The target was a peptidyl-prolyl cis-trans isomerase, or possibly one domain of it.

Target sequence: MKIIILCLLSFGVLSQLSKQTITHKVKIGVTIDNRKQGEITLGLFGNVVPRTVENFRALCTGEQAGKSYVGSPFHRIIPYFMIQGGDFTKGNGTGGESIYGKIFDDENLDLNHEVGCISMANAGPNTNGSQFFITTADTNWLNGKHVVFGRVIENMELVKKIESKGQQSGKPKAKVILSSCSVEVVSEDL

Starting nanobody, numbered sequentially along the chain: QVQLVESGGGSVQPGESLRLSCQASGRISDLLSFAWYRQAPGKQRELVARIFNAGVPQYGDSAWGRFTISRDNTRNTVYLQMTSLNVEDTAVYYCNGFRVKAMRGFSDDDYWGRGTQVTVSS

Co-folded model of the target and the binder:
């Protein structure tokens, strides 16, 4: 009788998101109470969710007048859950818009949330605008409801520092600003 | 919808211990946290302890060092172990469940039990 040997092997569960091709690297600069903190590097999945990634890219560069993430806050921060930002019109969670119009459809819901992923905030099905969140804990109940479009590939420590400025209500205890955003297109397949 | 049913309240003497239980049912797999709050007569409801879905506890000032929150996921039960009770701990104790409802523009949901009375008197 074979008893459960596989349960004793500590093979790491292979991350679904770590297997995804990164098509864009995004560096987000952050200030906390007007002091520079460095950058978070995101890897985006432009092969899986090209429209969602293009929206993020264009809001990062600010190439369309009046549509830029730069200067927008991380307005909702809940420890042991996520950090949320991208409301560049209102700065309080009630605003934001996409480059395609006020909102756009859920492009692909097949990617599951993992710690350190970036995903689109919404107000129900097919209501993506510009707001996004980066997870700091397992959020599997969000799977199939939010478009995952990337992951943190460098400086998760800064994400954790931002998380520490949050509270249960989500209202940040410090002024946390996305102060710069730059994009590098990645040629990984040559 | 979430149902929360507290039990384990009662009358005890100062210095004694008491364990509260909160049985949770309904759609609970997407709750961010469970918590115990208390409300003494004439006071506002205050956080006693919270346990996040990942198992991390957080304690209010009144509970620090004396109370322990824990969760049994197989029984969907949240416990508050209270020790070294004193008269200031007399209150109705409420179980709370917290759901992050929307990621844009919606308020979060709090779910409350009916409460269980704890009375500490000599």
């Amino acid at each position: 009788m074979k008893i459960i040997i596989l349960c004793l092997l500590s093979f790491g569960v292979l991350s679904q998101l770590s297997k995804q091709t990164i098509t864009h690297k995004v560096k987000i600069g952050v200030t906390i109470d007007n002091r520079k903190q460095g950058e978070i590097t995101l890897g985006l999945f432009g092969n899986v969710v090209p429209r969602t990634v293009e929206n993020f890219r264009a809001l990062c560069t600010g190439e369309q007048a009046g549509k830029s993430y730069v200067g927008s806050p991380f307005h909702r921060i809940i420890p042991y859950f996520m950090i949320q930002g991208g409301d560049f019109t209102k700065g309080n969670g009630t605003g934001g818009e996409s480059i395609y119009g006020k909102i756009f459809d859920d492009e692909n819901l097949d990617l599951n949330h993992e710690v350190g992923c970036i995903s689109m905030a919404n107000a129900g099905p097919n209501t993506n605008g510009s707001q996004f969140f980066i997870t700091t804990a397992d959020t599997n109940w969000l799977n199939g409801k939010h478009v995952v479009f990337g992951r943190v590939i460098e400086n998760m420590e800064l994400v954790k520092k931002i998380e520490s400025k949050g509270q249960q209500s989500g209202k940040p205890k410090a002024k946390v600003i996305l102060s710069s955003c730059s994009v590098e297109v990645v040629s990984e397949d040559l | 919808q979430v149902q929360l049913v507290e039990s384990g309240g009662g009358s005890v003497q100062p210095g004694e211990s008491l364990r509260l239980s909160c049985q949770a049912s309904g759609r609970i797999s997407d709750l961010l946290s469970f918590a115990w709050y208390r409300q003494a007569p004439g006071k506002q409801r205050e956080l006693v302890a919270r346990i996040f879905n990942a198992g991390v506890p957080q304690y209010g000032d009144s509970a620090w060092g004396r109370f322990t929150i824990s969760r049994d996921n197989t029984r969907n039960t949240v416990y508050l172990q209270m020790t070294s009770l004193n008269v200031e701990d007399t209150a109705v104790y409420y179980c709370n469940g917290f759901r992050v409802k929307a990621m844009r523009g919606f308020s979060d949901d709090d779910y409350w039990g009916r409460g269980t009375q704890v009375t500490v008197s000599s």

All structures and outcomes here were computed, so they reflect predicted interfaces rather than measured affinities.

## Candidate 1: F52Y/V100P

The thing to know about F52Y/V100P is that it strengthened the predicted interaction, becoming the running best. In CDR2, Tyr52 lay against target Tyr80, as phenylalanine had. In CDR3, Pro100 kept valine's contact with target Phe81 and added Trp141, including a backbone hydrogen bond. Binder Lys101 and Ala102 gained backbone hydrogen bonds to target Arg76 and Asn122, respectively, although binder Met103 lost some packing. Proline suits aromatic surfaces and may have steadied the loop, but neither replacement was tested alone.

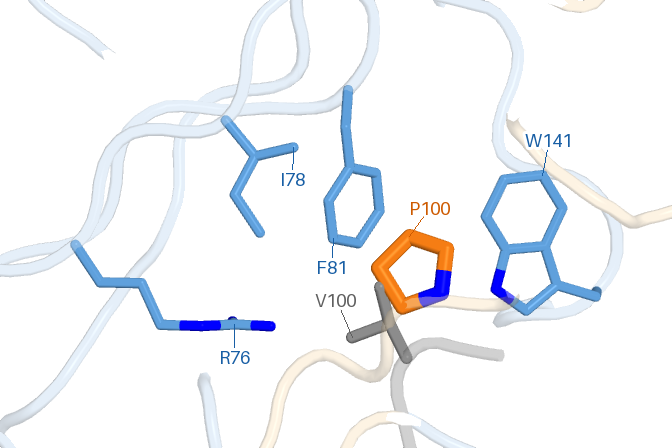
V100P near target Arg76, Ile78, Phe81 and Trp141, with the old side chain gray, the new one orange and target residues blue. These views use one predicted model apiece and draw its polar contacts as dashes; some don't hold up in repeat predictions, and the text doesn't count them.

## Candidate 2: L32Q/R104T

Scoring placed L32Q/R104T above the running best in predicted binding, and both replacements were carried forward. In CDR1, Gln32 traded leucine's contact with target Phe81 for a hydrogen bond to the backbone of target Pro79. In CDR3, Thr104 gave up arginine's hydrogen bond to target Thr127, but kept the backbone pairing with Asn122 and nestled against Ala121, Asn122 and Gln131. A compact side chain apparently sufficed there.

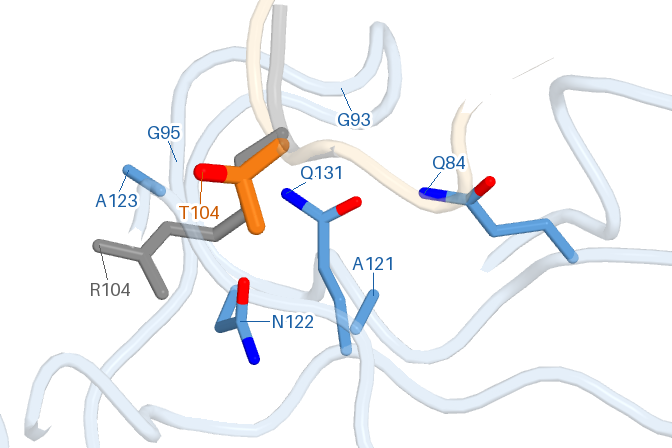
R104T beside target Ala121, Asn122 and Gln131.

## Candidate 3: Q32Y/K101V

Our calculations indicated that Q32Y/K101V strongly disfavored complex formation, and it was set aside. The variant could not be placed reliably on the target. Binder Gln32 had bonded to the backbone of target Pro79, and Lys101 had used its own backbone to engage target Arg76. A bulky ring or a branched valine could have disturbed those arrangements, but there were no dependable new contacts to check.

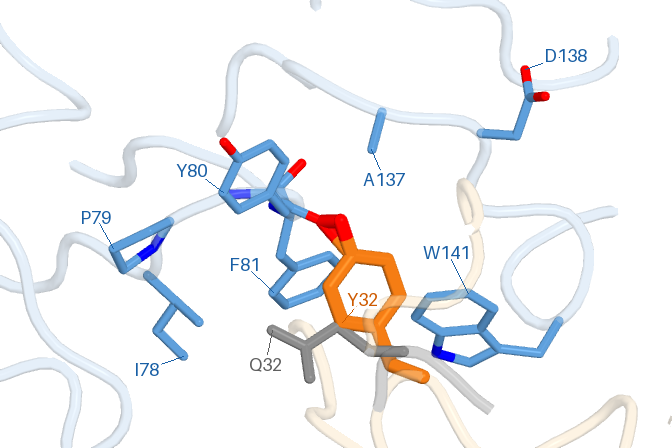
Q32Y near target Pro79, Tyr80, Phe81 and Trp141.

## Candidate 4: F98Q/F106Y

F98Q/F106Y greatly weakened the predicted interaction and was not kept. Again no trustworthy pose emerged. In CDR3, Phe98 had rested against target Ile78 and Gln168, and Phe106 against target Thr94. Swapping an aromatic ring for a flexible amide seemed more disruptive than adding a hydroxyl, though this pair could not settle the matter.

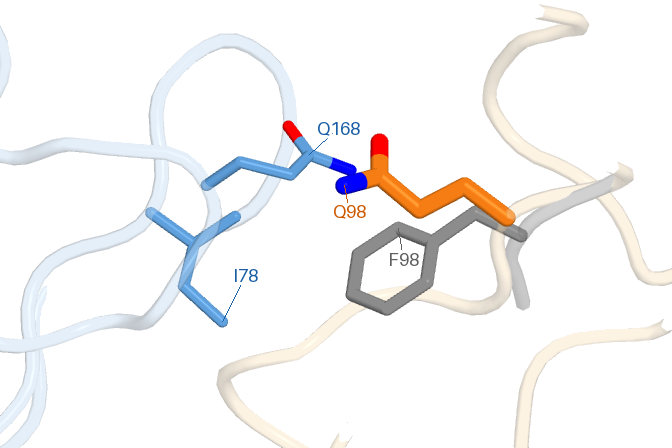
F98Q laid onto the earlier design's pose, with target Ile78 and Gln168.

## Candidate 5: Q32Y/G105I

Q32Y/G105I scored far below the running best in predicted binding. Binder Tyr32 preserved the hydrogen bond to target Pro79 and added contacts with Ile78, Tyr80, Phe81 and Trp141. In CDR3, however, Ile105 lost glycine's backbone pairing with target Gly93 and only grazed Ala123. Glycine can adopt backbone angles that isoleucine cannot, which offered a plausible explanation. Tyrosine was not cleared either, since both candidates carrying it fared badly.

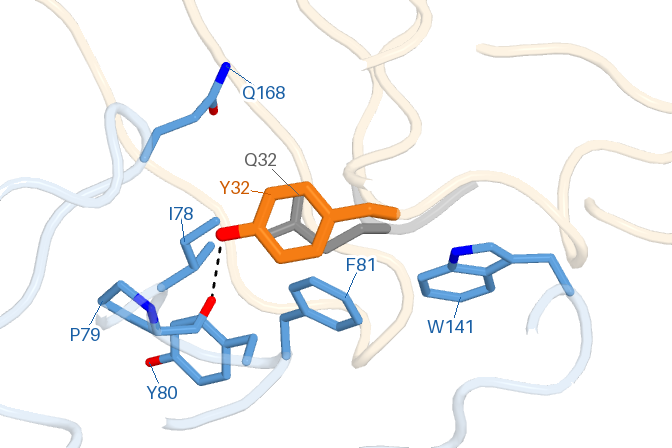
Q32Y among target Ile78, Pro79, Tyr80, Phe81 and Trp141.

## Candidate 6: F98P/G105V

The calculations indicated that F98P/G105V heavily disfavored the complex, so the running best stood. No binding arrangement could be assigned with confidence. Proline removed the binder ring that had met target Ile78 and Gln168, while valine put a branched side chain where the binder's glycine had paired with target Gly93. Both positions had already featured in large losses, and either could have been responsible.

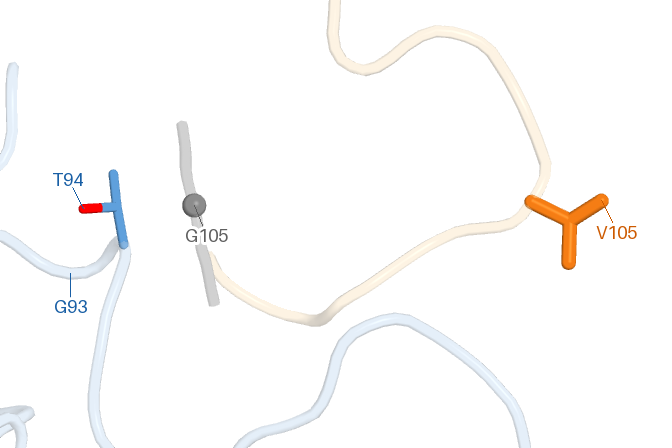
G105V laid onto the earlier design's pose, with target Gly93 and Thr94.

## Candidate 7: D30E/M103N

D30E/M103N strengthened the predicted interaction and became the running best. In CDR1, Glu30 only brushed target Asn140 and Trp141, whereas aspartate had leaned on Trp141. In CDR3, Asn103 lost methionine's contact with target Ala123 but retained the backbone hydrogen bond to Gln84. The gains appeared elsewhere: binder Gln32 reached target Trp141, binder Ser33 bonded to target Gln168, and binder Arg27 no longer sat close to the like charge of target Lys145. The benefit may therefore have come from CDR1 resettling.

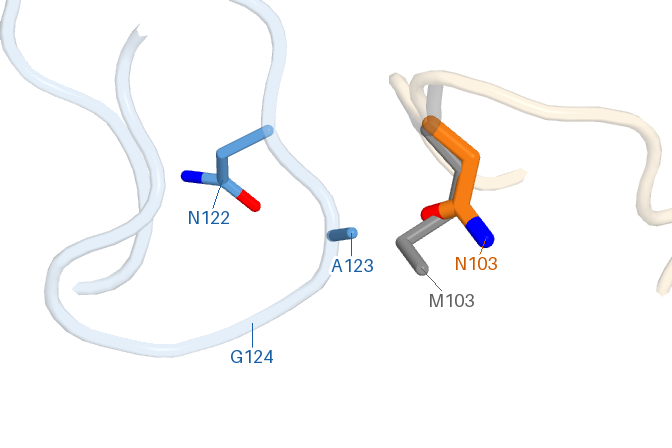
M103N beside target Asn122, Ala123 and Gly124.

## Candidate 8: R50I/V56T

Scoring put R50I/V56T below the running best in predicted binding. Both CDR2 contacts thinned: Ile50 scarcely reached target Gln168, where arginine had lain against it, and Thr56 made only glancing contact with target Tyr80. Isoleucine lacks arginine's reach, and threonine replaces one of valine's methyl groups with a hydroxyl, probably a poorer partner for an aromatic ring.

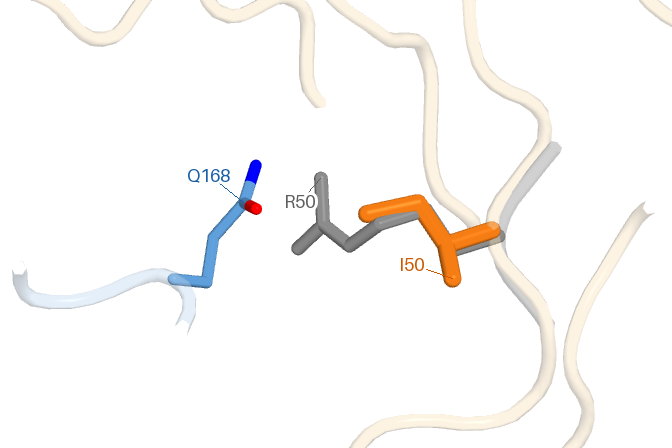
R50I near target Gln168.

## Candidate 9: R50W/P100L

Our calculations indicated that R50W/P100L strongly disfavored binding, and it was dropped. Binder Trp50 hardly met target Gln168, so bulk did not substitute for arginine. Leu100 reproduced proline's contacts with target Phe81 and Trp141, backbone hydrogen bond included. The clearer damage was in CDR1, where Gln32 lost its hydrogen bonds to target Pro79 and Gln168, and Ser33 lost its bond to Gln168. Either replacement might have shifted that loop.

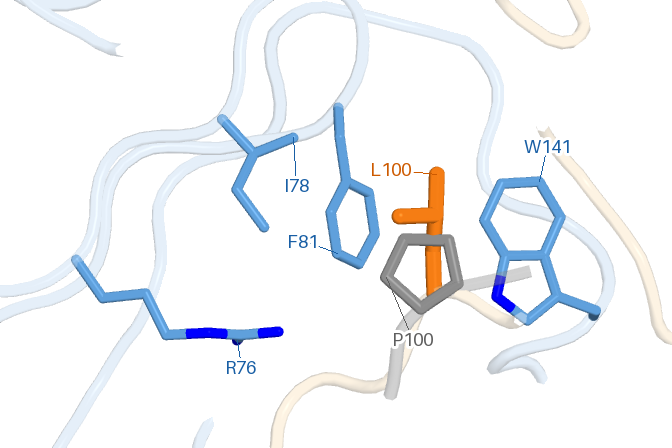
P100L with target Arg76, Ile78, Phe81 and Trp141.

## Candidate 10: F98N/D108P

The main point about F98N/D108P is that it sharply weakened the predicted interaction. It yielded no reliable pose and was not kept. Binder Phe98 had contacted target Gln168, while Asp108 in CDR3 had no persistent partner in the running best. Suspicion again fell on losing the ring at 98, although proline at 108 could have distorted the loop without touching the target.

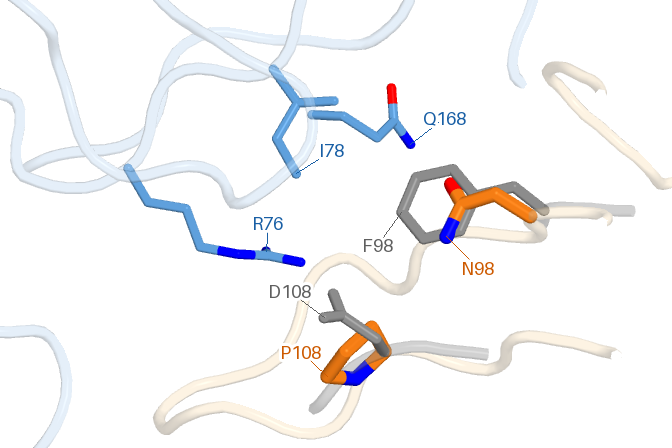
F98N/D108P with target Arg76, Ile78 and Gln168.

## Candidate 11: R99N/T104D

R99N/T104D ranked below the running best in predicted binding. In CDR3, Arg99 had lain against target Trp141, which the shorter Asn99 only skimmed. Asp104 kept the backbone pairing with target Asn122 and contacts with Asn122 and Gln131, but lost Ala121. Binder Ala102 also parted from target His146. Threonine's methyl group may have suited this spot better than a carboxylate, which is costly to shield from water.

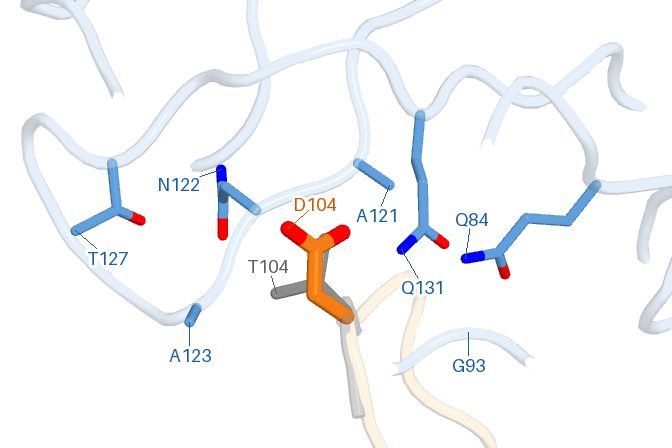
T104D beside target Ala121, Asn122 and Gln131.

## Candidate 12: A102T/F106L

By our calculations A102T/F106L disfavored complex formation, leaving the running best unchanged. Binder Ala102 had fitted against target Phe133, Leu142 and His146. Thr102 kept Phe133 and the backbone pairing with Asn122, lost Leu142, reached Phe81 and Met82, and hydrogen-bonded to His146. Neither residue at binder position 106 made a lasting contact. Binder Asp108 gained a salt bridge with target Arg76, but binder Asn103 lost its backbone bond to target Gln84. The larger residue may have nudged the loop out of position in this mostly hydrophobic pocket.

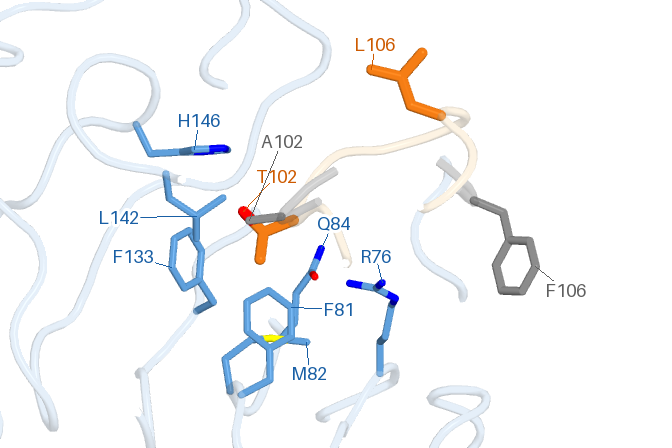
A102T/F106L with target Phe81, Met82, Gln84, Phe133, Leu142 and His146.

## Candidate 13: R50S/N103Q

R50S/N103Q greatly weakened the predicted interaction and was set aside. Locally little changed: binder Ser50 still touched target Gln168, and Gln103 kept the backbone bond to target Gln84. Farther away, binder Gln32 and Arg99 both left target Trp141, and Gln32 exchanged its bond to target Gln168 for one to the Tyr80 backbone. Binder Ala35 and Tyr37 now met Gln168. This suggested a less favorable seating, though the contacts did not explain the size of the loss.

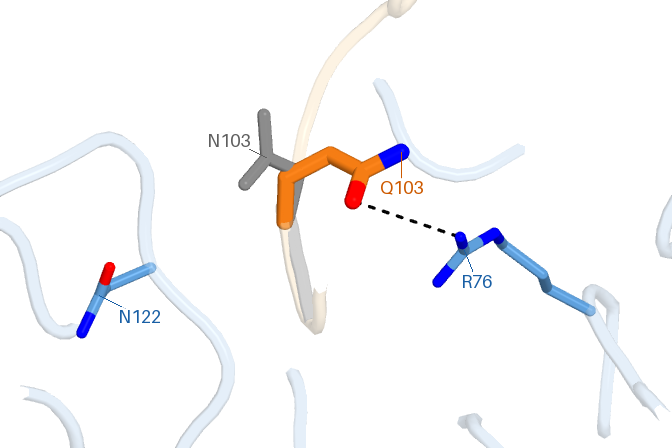
N103Q near target Arg76 and Asn122.

## Candidate 14: N53T/R99F

Scoring placed N53T/R99F far below the running best in predicted binding. In CDR2, Asn53 had only grazed target Asp138, and Thr53 found no regular partner. Binder Phe99 did not maintain arginine's contact with target Trp141, even though aromatic rings often stack together. Binder Ser33 also lost target Gln168, and binder Val56 lost target Tyr80. Arginine's flexible reach or its charge may have mattered beside the tryptophan ring.

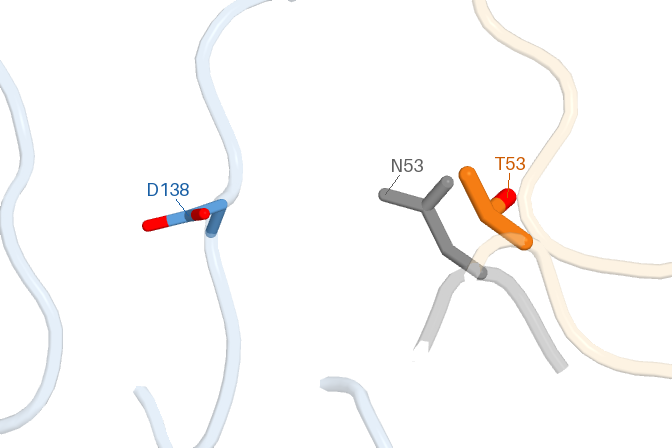
N53T near target Asp138.

## Candidate 15: F98A/F106D

Our calculations indicated that F98A/F106D strongly disfavored the complex, and it was not carried forward. Its placement on the target was unreliable. Alanine removed the binder ring beside target Gln168, and aspartate introduced a charge at 106, which had no stable target contact. Every candidate replacing Phe98 had lost a dependable pose, suggesting that the ring also supported the shape of CDR3, although it was never replaced alone.

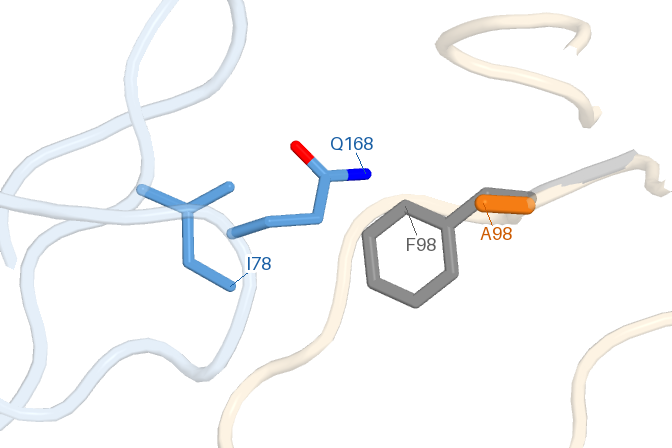
F98A laid onto the earlier design's pose, with target Ile78 and Gln168.

## Candidate 16: R99P/F106Y

The thing to know about R99P/F106Y is that it weakened the predicted interaction, so the running best stood. Binder Pro99 lost target Trp141, and Tyr106, like phenylalanine, had no consistent partner. Binder Gln32 also left Trp141, and Ser33 lost its bond to target Gln168. A pose survived with Tyr106 present, which pointed toward F98Q as the larger problem in candidate 4, albeit in a different background.

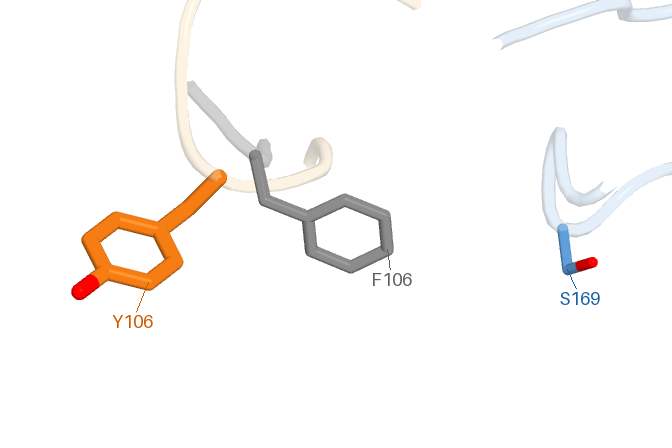
F106Y near target Ser169.

## The overall best design

Candidate 7 was the overall best. It carried D30E/L32Q/F52Y/V100P/M103N/R104T, had a confidently modelled interface, and ranked far above the starting nanobody in predicted binding.

Final sequence: QVQLVESGGGSVQPGESLRLSCQASGRISELQSFAWYRQAPGKQRELVARIYNAGVPQYGDSAWGRFTISRDNTRNTVYLQMTSLNVEDTAVYYCNGFRPKANTGFSDDDYWGRGTQVTVSS

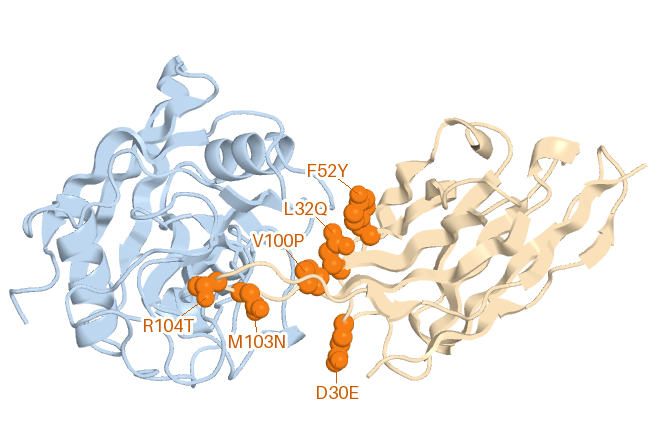
The whole final complex, with the target pale blue, the binder pale orange and side chains differing from the start as orange spheres.

## What this target wants from a binder

The predictions favored a CDR3 anchored through its backbone, with binder residues 100 to 105 bonding in turn to target Trp141, Arg76, Asn122, Gln84, Asn122 again and Gly93. The preferred side chains were compact: proline at 100 against target Phe81 and Trp141, alanine at 102 in the Phe133 pocket, asparagine at 103, threonine at 104 and glycine at 105.

Around that stretch, the models favored binder Phe98 and Arg50 against target Gln168, Arg99 against target Trp141, and Tyr52 and Val56 against target Tyr80. In CDR1 they favored polar residues, with Gln32 bonding to target Pro79 and Gln168, and Ser33 to Gln168.

Because replacements came in pairs, individual preferences remain inferences. The predictions argued most consistently against removing the binder's ring at 98, putting a branched side chain at 105, or replacing the arginines at 50 and 99. They also discouraged tyrosine at 32 and threonine at 102, where added contacts did not make up for backbone hydrogen bonds lost elsewhere in those designs.